# Side-chain swaps in a minibinder against a Vibrio aminopeptidase P family protein

The target was an aminopeptidase P family N-terminal domain-containing protein from Vibrio parahaemolyticus, and the sequence used may represent just one of its domains.

Target sequence: HPTAFAGVDTENKLARIRSWLTENQVDSLLVSTLDDVMWTMNIRGGDTNYCPVSEAYLIVEQSLATLFIDKAKLPQDVERALTDQSVHIRHYNYVSQYLNQQCEGLSLAFSPTHTASLLVSSIERNVNLKPMACPVTAMKAIKNA

The starting design was a 74-residue minibinder: HHHHFTPDQLEAFFSRLIEEYEASGDAASADRVRRMRRRLRRLKRAGAGPMSNQEVGELFPDMIYAEHRALLAQ

Predicted starting complex, target first:
């Protein structure tokens, strides 16, 4: 799938997630499984052909999308395609700090069955945590059917 | 009023999770919890005593939020 067409697909996936945020009255979604992050961002295993990506998070907000990943494992053309689509990229180690700074006083949807307890425990009480099934799983089932 | 869990309590809890995941066909989660149980067994052989809630989270970083809540609720 050419990179230019992958960019349009990413925009559509983010729009569907943002509709979900509105429907569920939450401000942001934490996507916690590598498969769901890669699917949403249209990053294929071959696109990270130097080293496989072992961990990543994605946070989707109404006007922002932020990918937390080891940038050393992300090829330059993939990084450029993501930033051209206004996806912000930060190092994997900053996800907790980002959540505590950016989601202060806001609601954050997260999957209790897929999110590490250690990450959730690092989130301060002024973030309104909402345990919810991640919508990406259903989106993947529909697109693959 | 601090929750502490003996290694035997944690091993029983992990074994129950494995059984539940296997019964539901979730082999990947069962394998993840088996790795945690194996790590626990090594800690037991090394002489580990009761663990606080915070220590459980730190020693078993692969524990999922719902599982940790279930441990605290028992």
């Amino acid at each position: 799938h050419p990179t230019a067409f992958a960019g349009v697909d990413t925009e559509n996936k983010l729009a569907r997630i943002r509709s979900w945020l509105t429907e569920n009255q939450v401000d942001s979604l934490l996507v916690s499984t590598l498969d769901d992050v890669m699917w949403t961002m249209n990053i294929r295993g071959g696109d990270t052909n130097y080293c496989p990506v072992s961990e990543a998070y994605l946070i989707v907000e109404q006007s922002l999308a932020t990918l937390f990943i080891d940038k050393a494992k992300l090829p330059q053309d993939v990084e450029r395609a993501l930033t051209d689509q206004s996806v912000h990229i930060r190092h994997y180690n900053y996800v907790s700090q980002y959540l505590n700074q950016q989601c202060e006083g806001l609601s954050l949807a997260f999957s209790p069955t897929h999110t590490a307890s250690l990450l959730v425990s690092s989130i301060e009480r002024n973030v309104n945590l909402k345990p919810m099934a991640c919508p990406v799983t259903a989106m993947k089932a529909i697109k693959n059917a | 009023h601090h929750h502490h869990f003996t290694p035997d309590q944690l091993e029983a809890f992990f074994s129950r999770l494995i059984e539940e995941y296997e019964a539901s066909g979730d082999a990947a989660s069962a394998d993840r919890v088996r790795r945690m149980r194996r790590r626990l067994r090594r800690l037991k052989r090394a002489g580990a005593g009761p663990m606080s809630n915070q220590e459980v989270g730190e020693l078993f970083p692969d524990m999922i939020y719902a599982e940790h809540r279930a441990l605290l609720a028992q």

The site ran from the target's strand residue Phe110, through a loop containing Pro112, Thr113, His114 and Thr115, into a helix bearing Ser117 and Val120. The binder met it with the loop residues Met63 and Ile64, and with Tyr65, Ala66 and His68 of its fourth helix.

All structures and binding effects described here, however plausible, were predicted rather than measured. Each trial was compared with the baseline, the best design up to that point. Swapped residues always belong to the binder, and the residues they touch to the target.

## The binder's loop and fourth helix

The first trial combined Pro61Asp and Ile64Val in the binder's loop. Pro61 had grazed the target's Ala116 and Leu118, while Ile64 had packed against Thr113, His114 and Thr115. Introducing the pair gave a large decline in predicted binding. No reliable pose emerged. Losing proline's rigidity may have loosened the loop, but the swaps could not be judged separately.

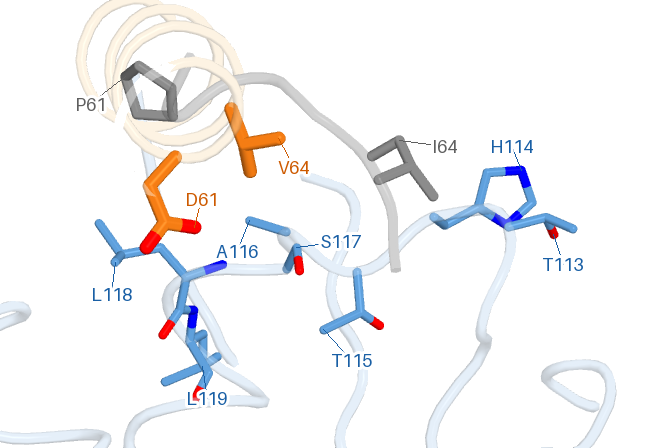
Pro61Asp and Ile64Val overlaid on the baseline pose beside target residues Thr113 to Leu119, with old side chains gray, new ones orange and the target's residues blue. Only one of the repeated predictions is pictured each time, with dashes for its possible hydrogen bonds; some don't hold up in repeat predictions, and the text doesn't count them.

The next trial paired Met63Trp with Ala66Gly. Met63 had made a backbone hydrogen bond with the target's Ser117; Ala66 had made one with Pro112 and packed against Pro112 and Thr113. According to the model, the pair likely diminished binding greatly. The binder could not be placed with confidence. Glycine removes a packing methyl group and tends to destabilize helices, and the bulky tryptophan may also have disturbed the loop.

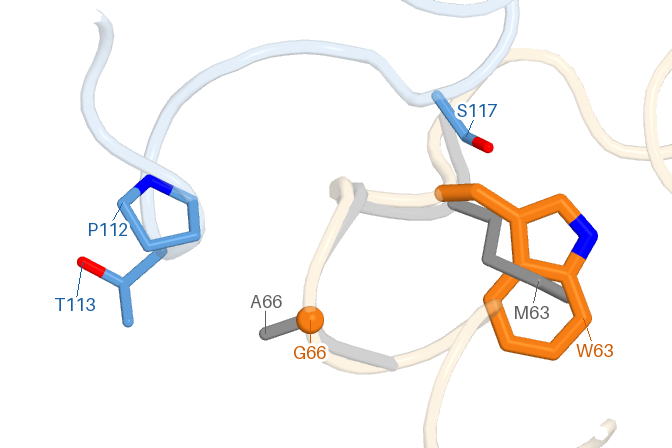
Met63Trp and Ala66Gly overlaid on the baseline pose, with the target's Pro112, Thr113 and Ser117.

Tyr65Glu and Ala66Glu then altered Ala66 together with its neighbor. Tyr65 had rested against the target's Phe110, Pro112 and Val120, with a backbone hydrogen bond to Thr115. With both introduced, the computed verdict was severe impairment. The pose was again uncertain, plausibly because two carboxylates would be costly to strip of water against such a nonpolar patch.

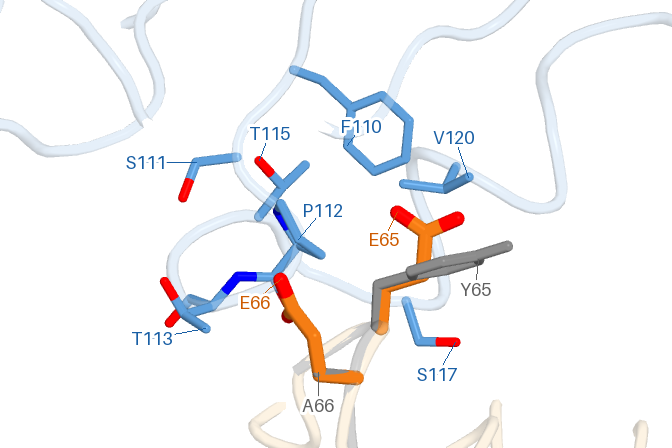
Tyr65Glu and Ala66Glu overlaid on the baseline pose, with target residues including Phe110, Pro112, Thr113 and Val120.

## The Thr113 contact and the binder's periphery

Ala48Lys changed a loop residue with no lasting target contact, and came with Ile64Thr, at the position facing the target's Thr113, His114 and Thr115. Together they gave an improvement in predicted binding and became the baseline. Lys48 stayed clear of the target and Thr64 packed on Thr113 alone, but the binder's Tyr65 gained a backbone hydrogen bond to Pro112. The binder's Asp62 also came near the like-charged Glu55 of the target. A smaller, more polar residue at 64 may have let the backbone settle better, although neither swap was tested alone.

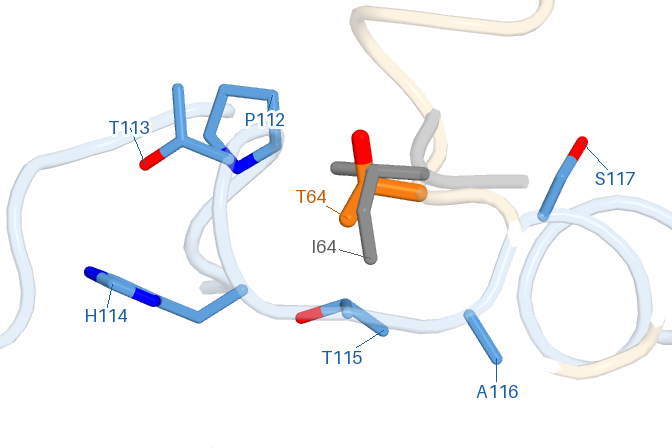
Ile64Thr beside target residues Pro112 to Ser117.

Pro7His and Ala27Tyr lay in the binder's first and second helices, where neither original residue had steadily touched the target. The model indicated that they likely enhanced binding, and both were carried forward. The new residues made no steady contact either, but the binder's Asp62 no longer sat near the target's Glu55. Relief of that repulsion may have helped, though the contacts did not explain how these swaps brought it about.

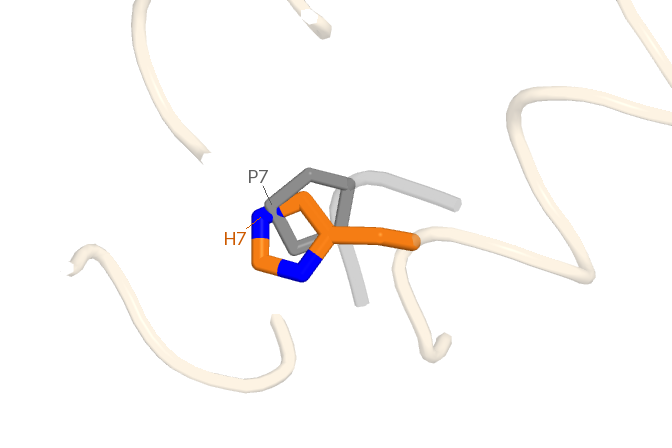
Pro7His, with no target residue near enough to be drawn.

## Around Pro112 and the target's loop

Met63Phe and Ala66Ile enlarged the residues whose backbones bonded to the target's Ser117 and Pro112, respectively. With these introduced, the predicted verdict was impairment. Both positions kept their contacts, yet the binder's Tyr65 lost its hydrogen bond to Pro112. A branched side chain at 66 may have nudged the helix away from the target's loop.

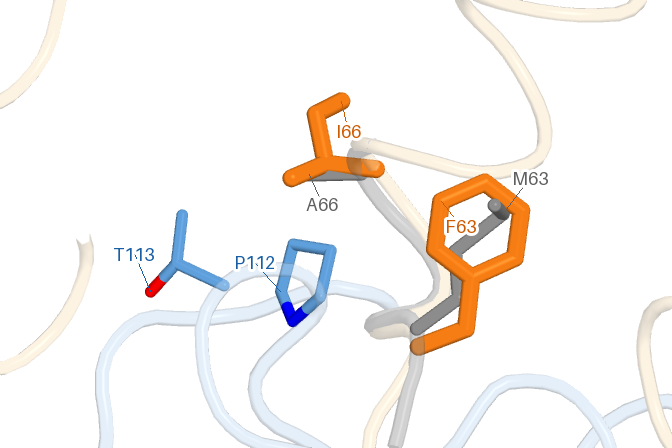
Met63Phe and Ala66Ile, with the target's Pro112 and Thr113.

Thr64Val and Tyr65His followed. Thr64 had packed on the target's Thr113, and Tyr65 had covered Phe110, Pro112 and Val120 while bonding to the backbone of Pro112 and Thr115. The result was a steep decline in predicted binding. No dependable pose remained. The smaller, more polar histidine ring may have covered the patch poorly, and valine removed a hydroxyl next to it.

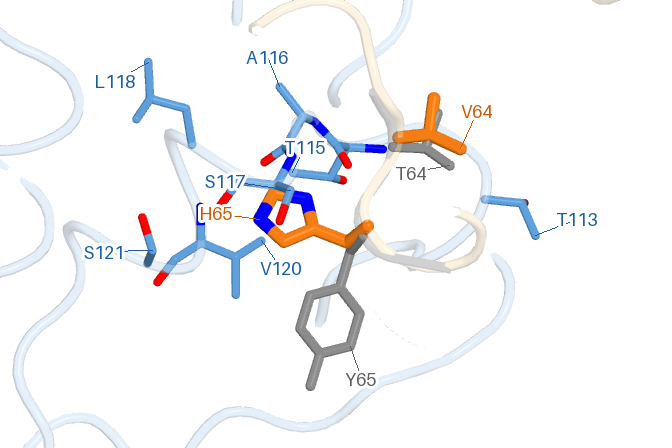
Thr64Val and Tyr65His overlaid on the baseline pose, with target residues including Thr113, Thr115, Ser117 and Val120.

Glu58Asp shortened a third-helix residue that had only brushed the target's Leu118, while Ala66Gln lengthened the one against Pro112 and Thr113. In the model, the pair likely weakened binding. Asp58 and Gln66 preserved their predecessors' contacts, but the bond between the binder's Tyr65 and Pro112 disappeared again, consistent with limited room at 66.

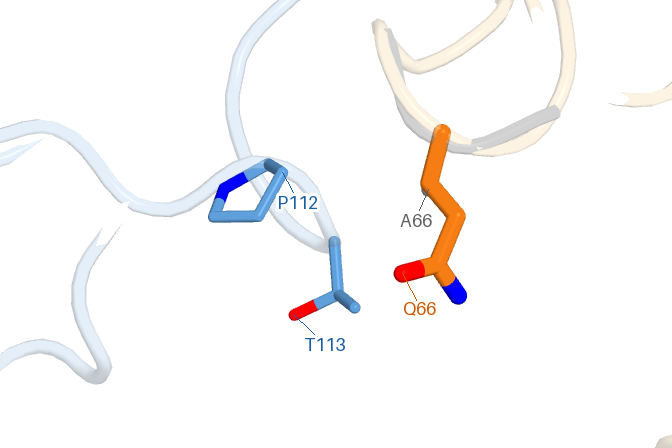
Ala66Gln beside the target's Pro112 and Thr113.

Pro61Ser replaced the proline lying loosely against the target's Ala116 and Leu118, and Ala66Glu revisited the contact with Pro112 and Thr113. The computed verdict on this combination was impairment. Ser61 kept its faint contacts. Glu66 held on to Pro112 but no longer packed on Thr113, and the binder's Tyr65 lost its Pro112 bond. That loss had now accompanied isoleucine, glutamine and glutamate at 66, each with a different partner swap, which suggested size as the common cause.

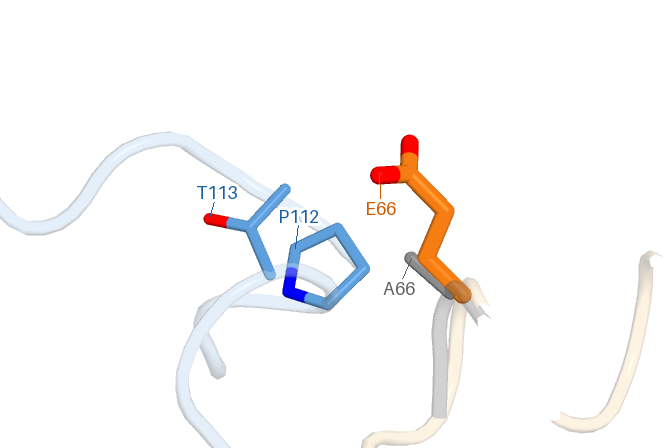
Ala66Glu beside the target's Pro112 and Thr113.

Met63Tyr and Tyr65Ile changed the residue bonded to the target's Ser117 and the one covering Phe110, Pro112 and Val120. Introducing them produced a large fall in predicted binding. The model found no convincing placement. Isoleucine is nonpolar but lacks tyrosine's reach and flat face, so shape may have mattered, though the swap at 63 could equally have been responsible.

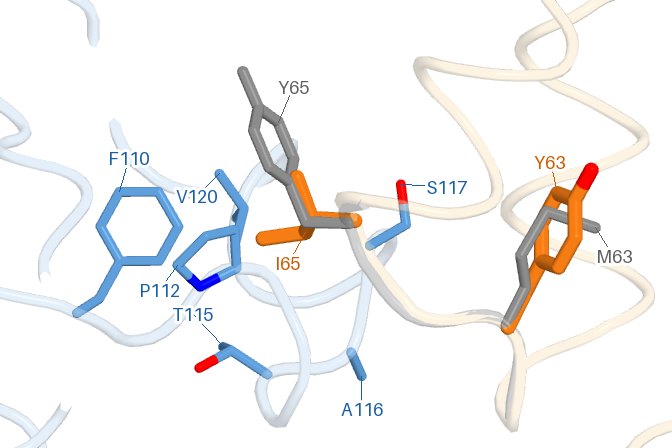
Met63Tyr and Tyr65Ile overlaid on the baseline pose, with target residues including Phe110, Pro112, Ser117 and Val120.

## Around the target's helix

Met63Lys was tried alone, at a position whose only steady contact had been the backbone bond to the target's Ser117. By the model's account, it likely reduced binding sharply. No trustworthy pose was obtained. Lysine can offer the same backbone bond, so the contacts did not explain this; methionine's flexible, nonpolar side chain may have supported the binder's own loop.

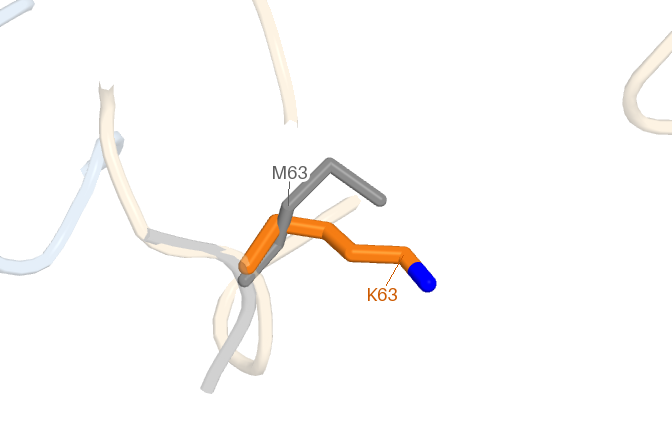
Met63Lys, with no target residue within drawing range.

Met36Gln, at a second-helix position without steady target contact, was paired with His68Phe. His68 had both packed against and hydrogen-bonded to the target's Ser117. With the two in place, the predicted verdict was severe impairment. Gln36 remained out of contact, and Phe68 kept the packing but lost the bond, as its ring has no polar atoms. This was a likely cause, although Met36Gln might also have unsettled the fold.

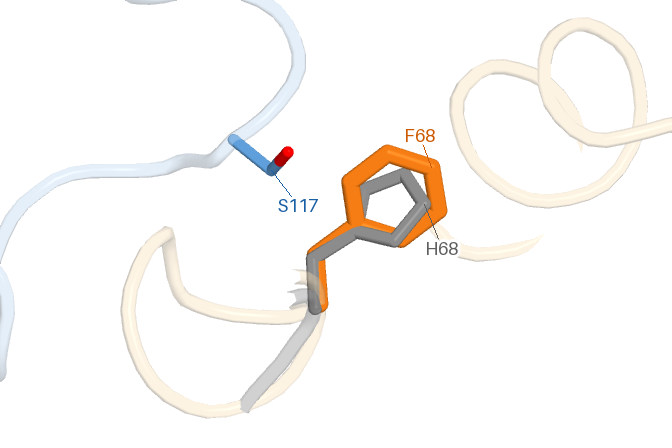
His68Phe beside the target's Ser117.

Glu58Ile and Thr64Asp altered the light contact with the target's Leu118 and the packing on Thr113. They brought a large decline in predicted binding. The binder had no well-defined pose. Aspartate would have added negative charge near the binder's own Asp62, perhaps distorting the loop, but its share of the loss was unknown.

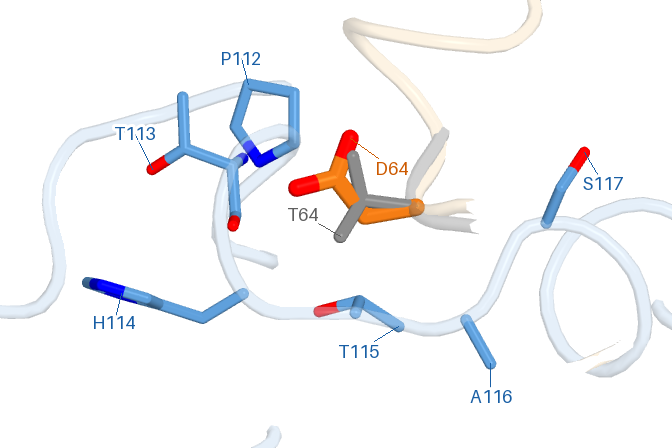
Thr64Asp overlaid on the baseline pose, beside target residues Pro112 to Ser117.

Gly57Leu added a side chain in the binder's third helix, where glycine had scarcely reached the target's Leu118. From the model, it likely enhanced binding greatly, and this variant became the baseline. Leu57 packed on both Ser117 and Leu118. It probably filled an empty space and shielded the target's leucine from water, and it may also have steadied the helix.

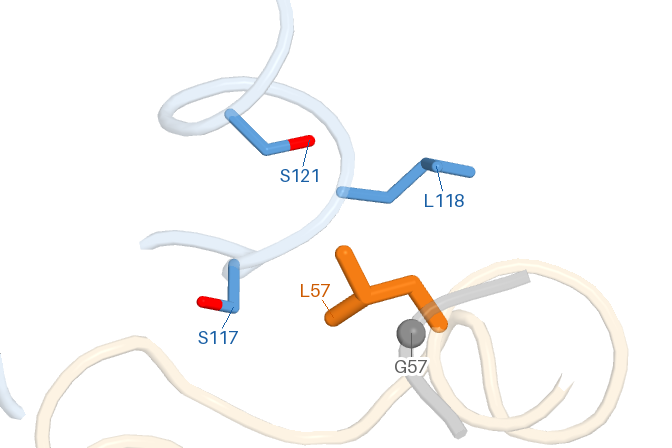
Gly57Leu with the target's Ser117, Leu118 and Ser121.

His68Thr shortened the side chain that had packed on and bonded to the target's Ser117. Once it was introduced, the computed verdict was heavy impairment. Thr68 kept a hydrogen bond but not the packing, and the binder's Leu57 also lost its packing on Ser117. Taken with the phenylalanine variant, this suggested that the position needed both a ring's bulk and a polar atom.

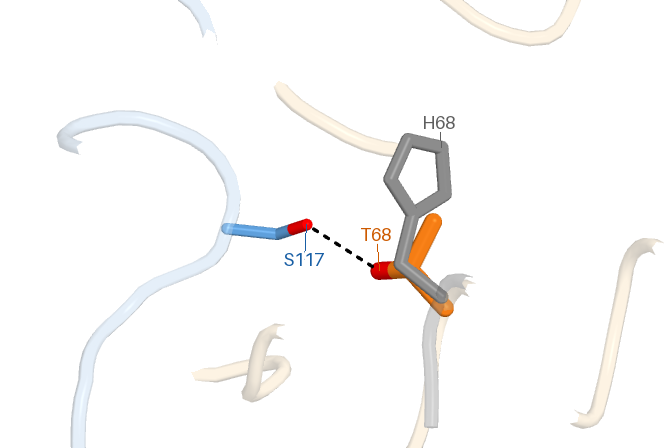
His68Thr beside the target's Ser117.

Leu57Pro and Met63Val changed the residue packed on the target's Ser117 and Leu118 and the one bonded to the Ser117 backbone. The pair gave a decline in predicted binding. Both new residues retained those contacts, leaving no evident cause at the interface. Proline may have strained the helix, or valine may have supported the loop less well.

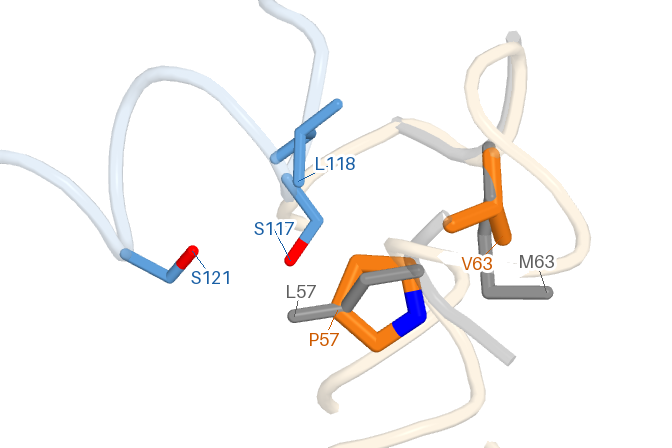
Leu57Pro and Met63Val, with the target's Ser117, Leu118 and Ser121.

Leu57Ile replaced the leucine against the target's Ser117 and Leu118 with its isomer. The model suggested that this likely diminished binding. Ile57 only skimmed Ser117, Leu118 and Ser121. Since the two residues are similarly hydrophobic, branching closer to the backbone probably gave a poorer fit.

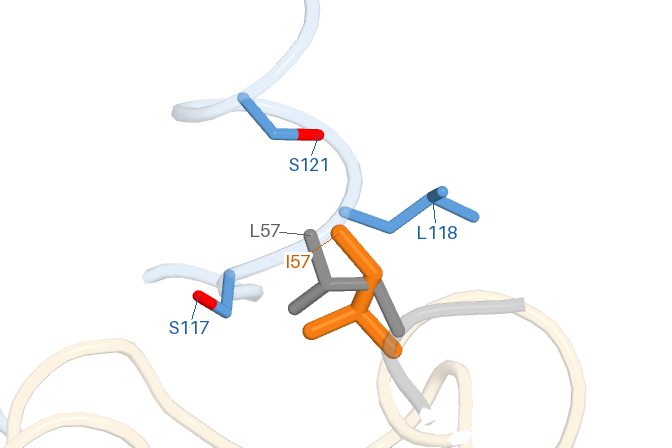
Leu57Ile with the target's Ser117, Leu118 and Ser121.

Leu57Ile was then combined with Tyr65Gln, which removed the ring lying on the target's Phe110, Pro112 and Val120. For the pair, the predicted verdict was severe impairment. Ile57 again made only glancing contacts, and the pose shifted, although Gln65 kept tyrosine's packing partners and both backbone bonds. The loss exceeded that of Leu57Ile alone, implicating Tyr65Gln: a slim polar amide could touch the same residues, but presumably buried less of their surface.

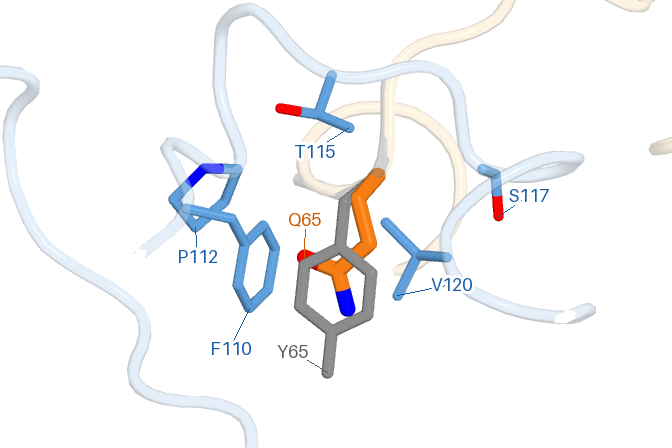
Tyr65Gln with the target's Phe110, Pro112, Thr115, Ser117 and Val120.

## The interface as a whole

The best design carried Pro7His, Ala27Tyr, Ala48Lys, Gly57Leu and Ile64Thr. It was predicted to bind far better than the starting design, with a confidently modelled interface.

Final sequence: HHHHFTHDQLEAFFSRLIEEYEASGDYASADRVRRMRRRLRRLKRAGKGPMSNQEVLELFPDMTYAEHRALLAQ

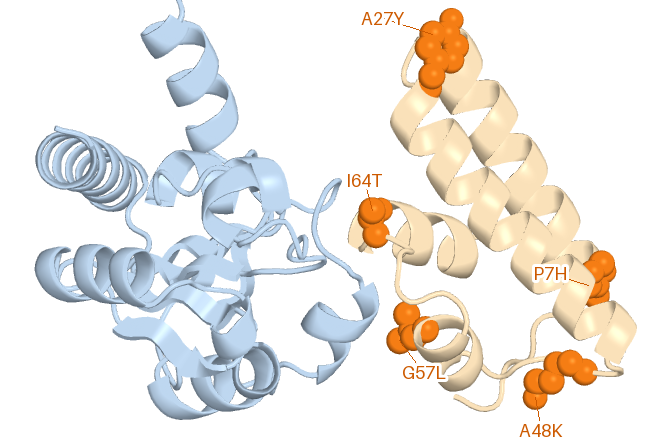
The whole final complex, with the target pale blue, the binder pale orange and the side chains that differ from the start as orange spheres.

The predictions favored a binder whose residues 63, 65 and 66 paired with the target's backbone at Ser117, Thr115 and Pro112, with closely fitted side chains around those bonds. They favored tyrosine at 65 over the nonpolar patch of Phe110, Pro112 and Val120, leucine at 57 against Ser117 and Leu118, and histidine at 68, which both packed on and bonded to Ser117. Methionine at 63 was preferred despite touching the target only through its backbone. Threonine at 64 and alanine at 66 suited the surface around Thr113, though that evidence came only from paired swaps.

The predictions argued against losing the tyrosine at 65, against glycine or isoleucine at 57, against lysine at 63, and against a residue at 68 offering only packing or only a hydrogen bond. More tentatively, they disfavored glycine or anything larger than alanine at 66, added negative charge at 61 or 64 to 66, and an acidic side chain near the target's Glu55.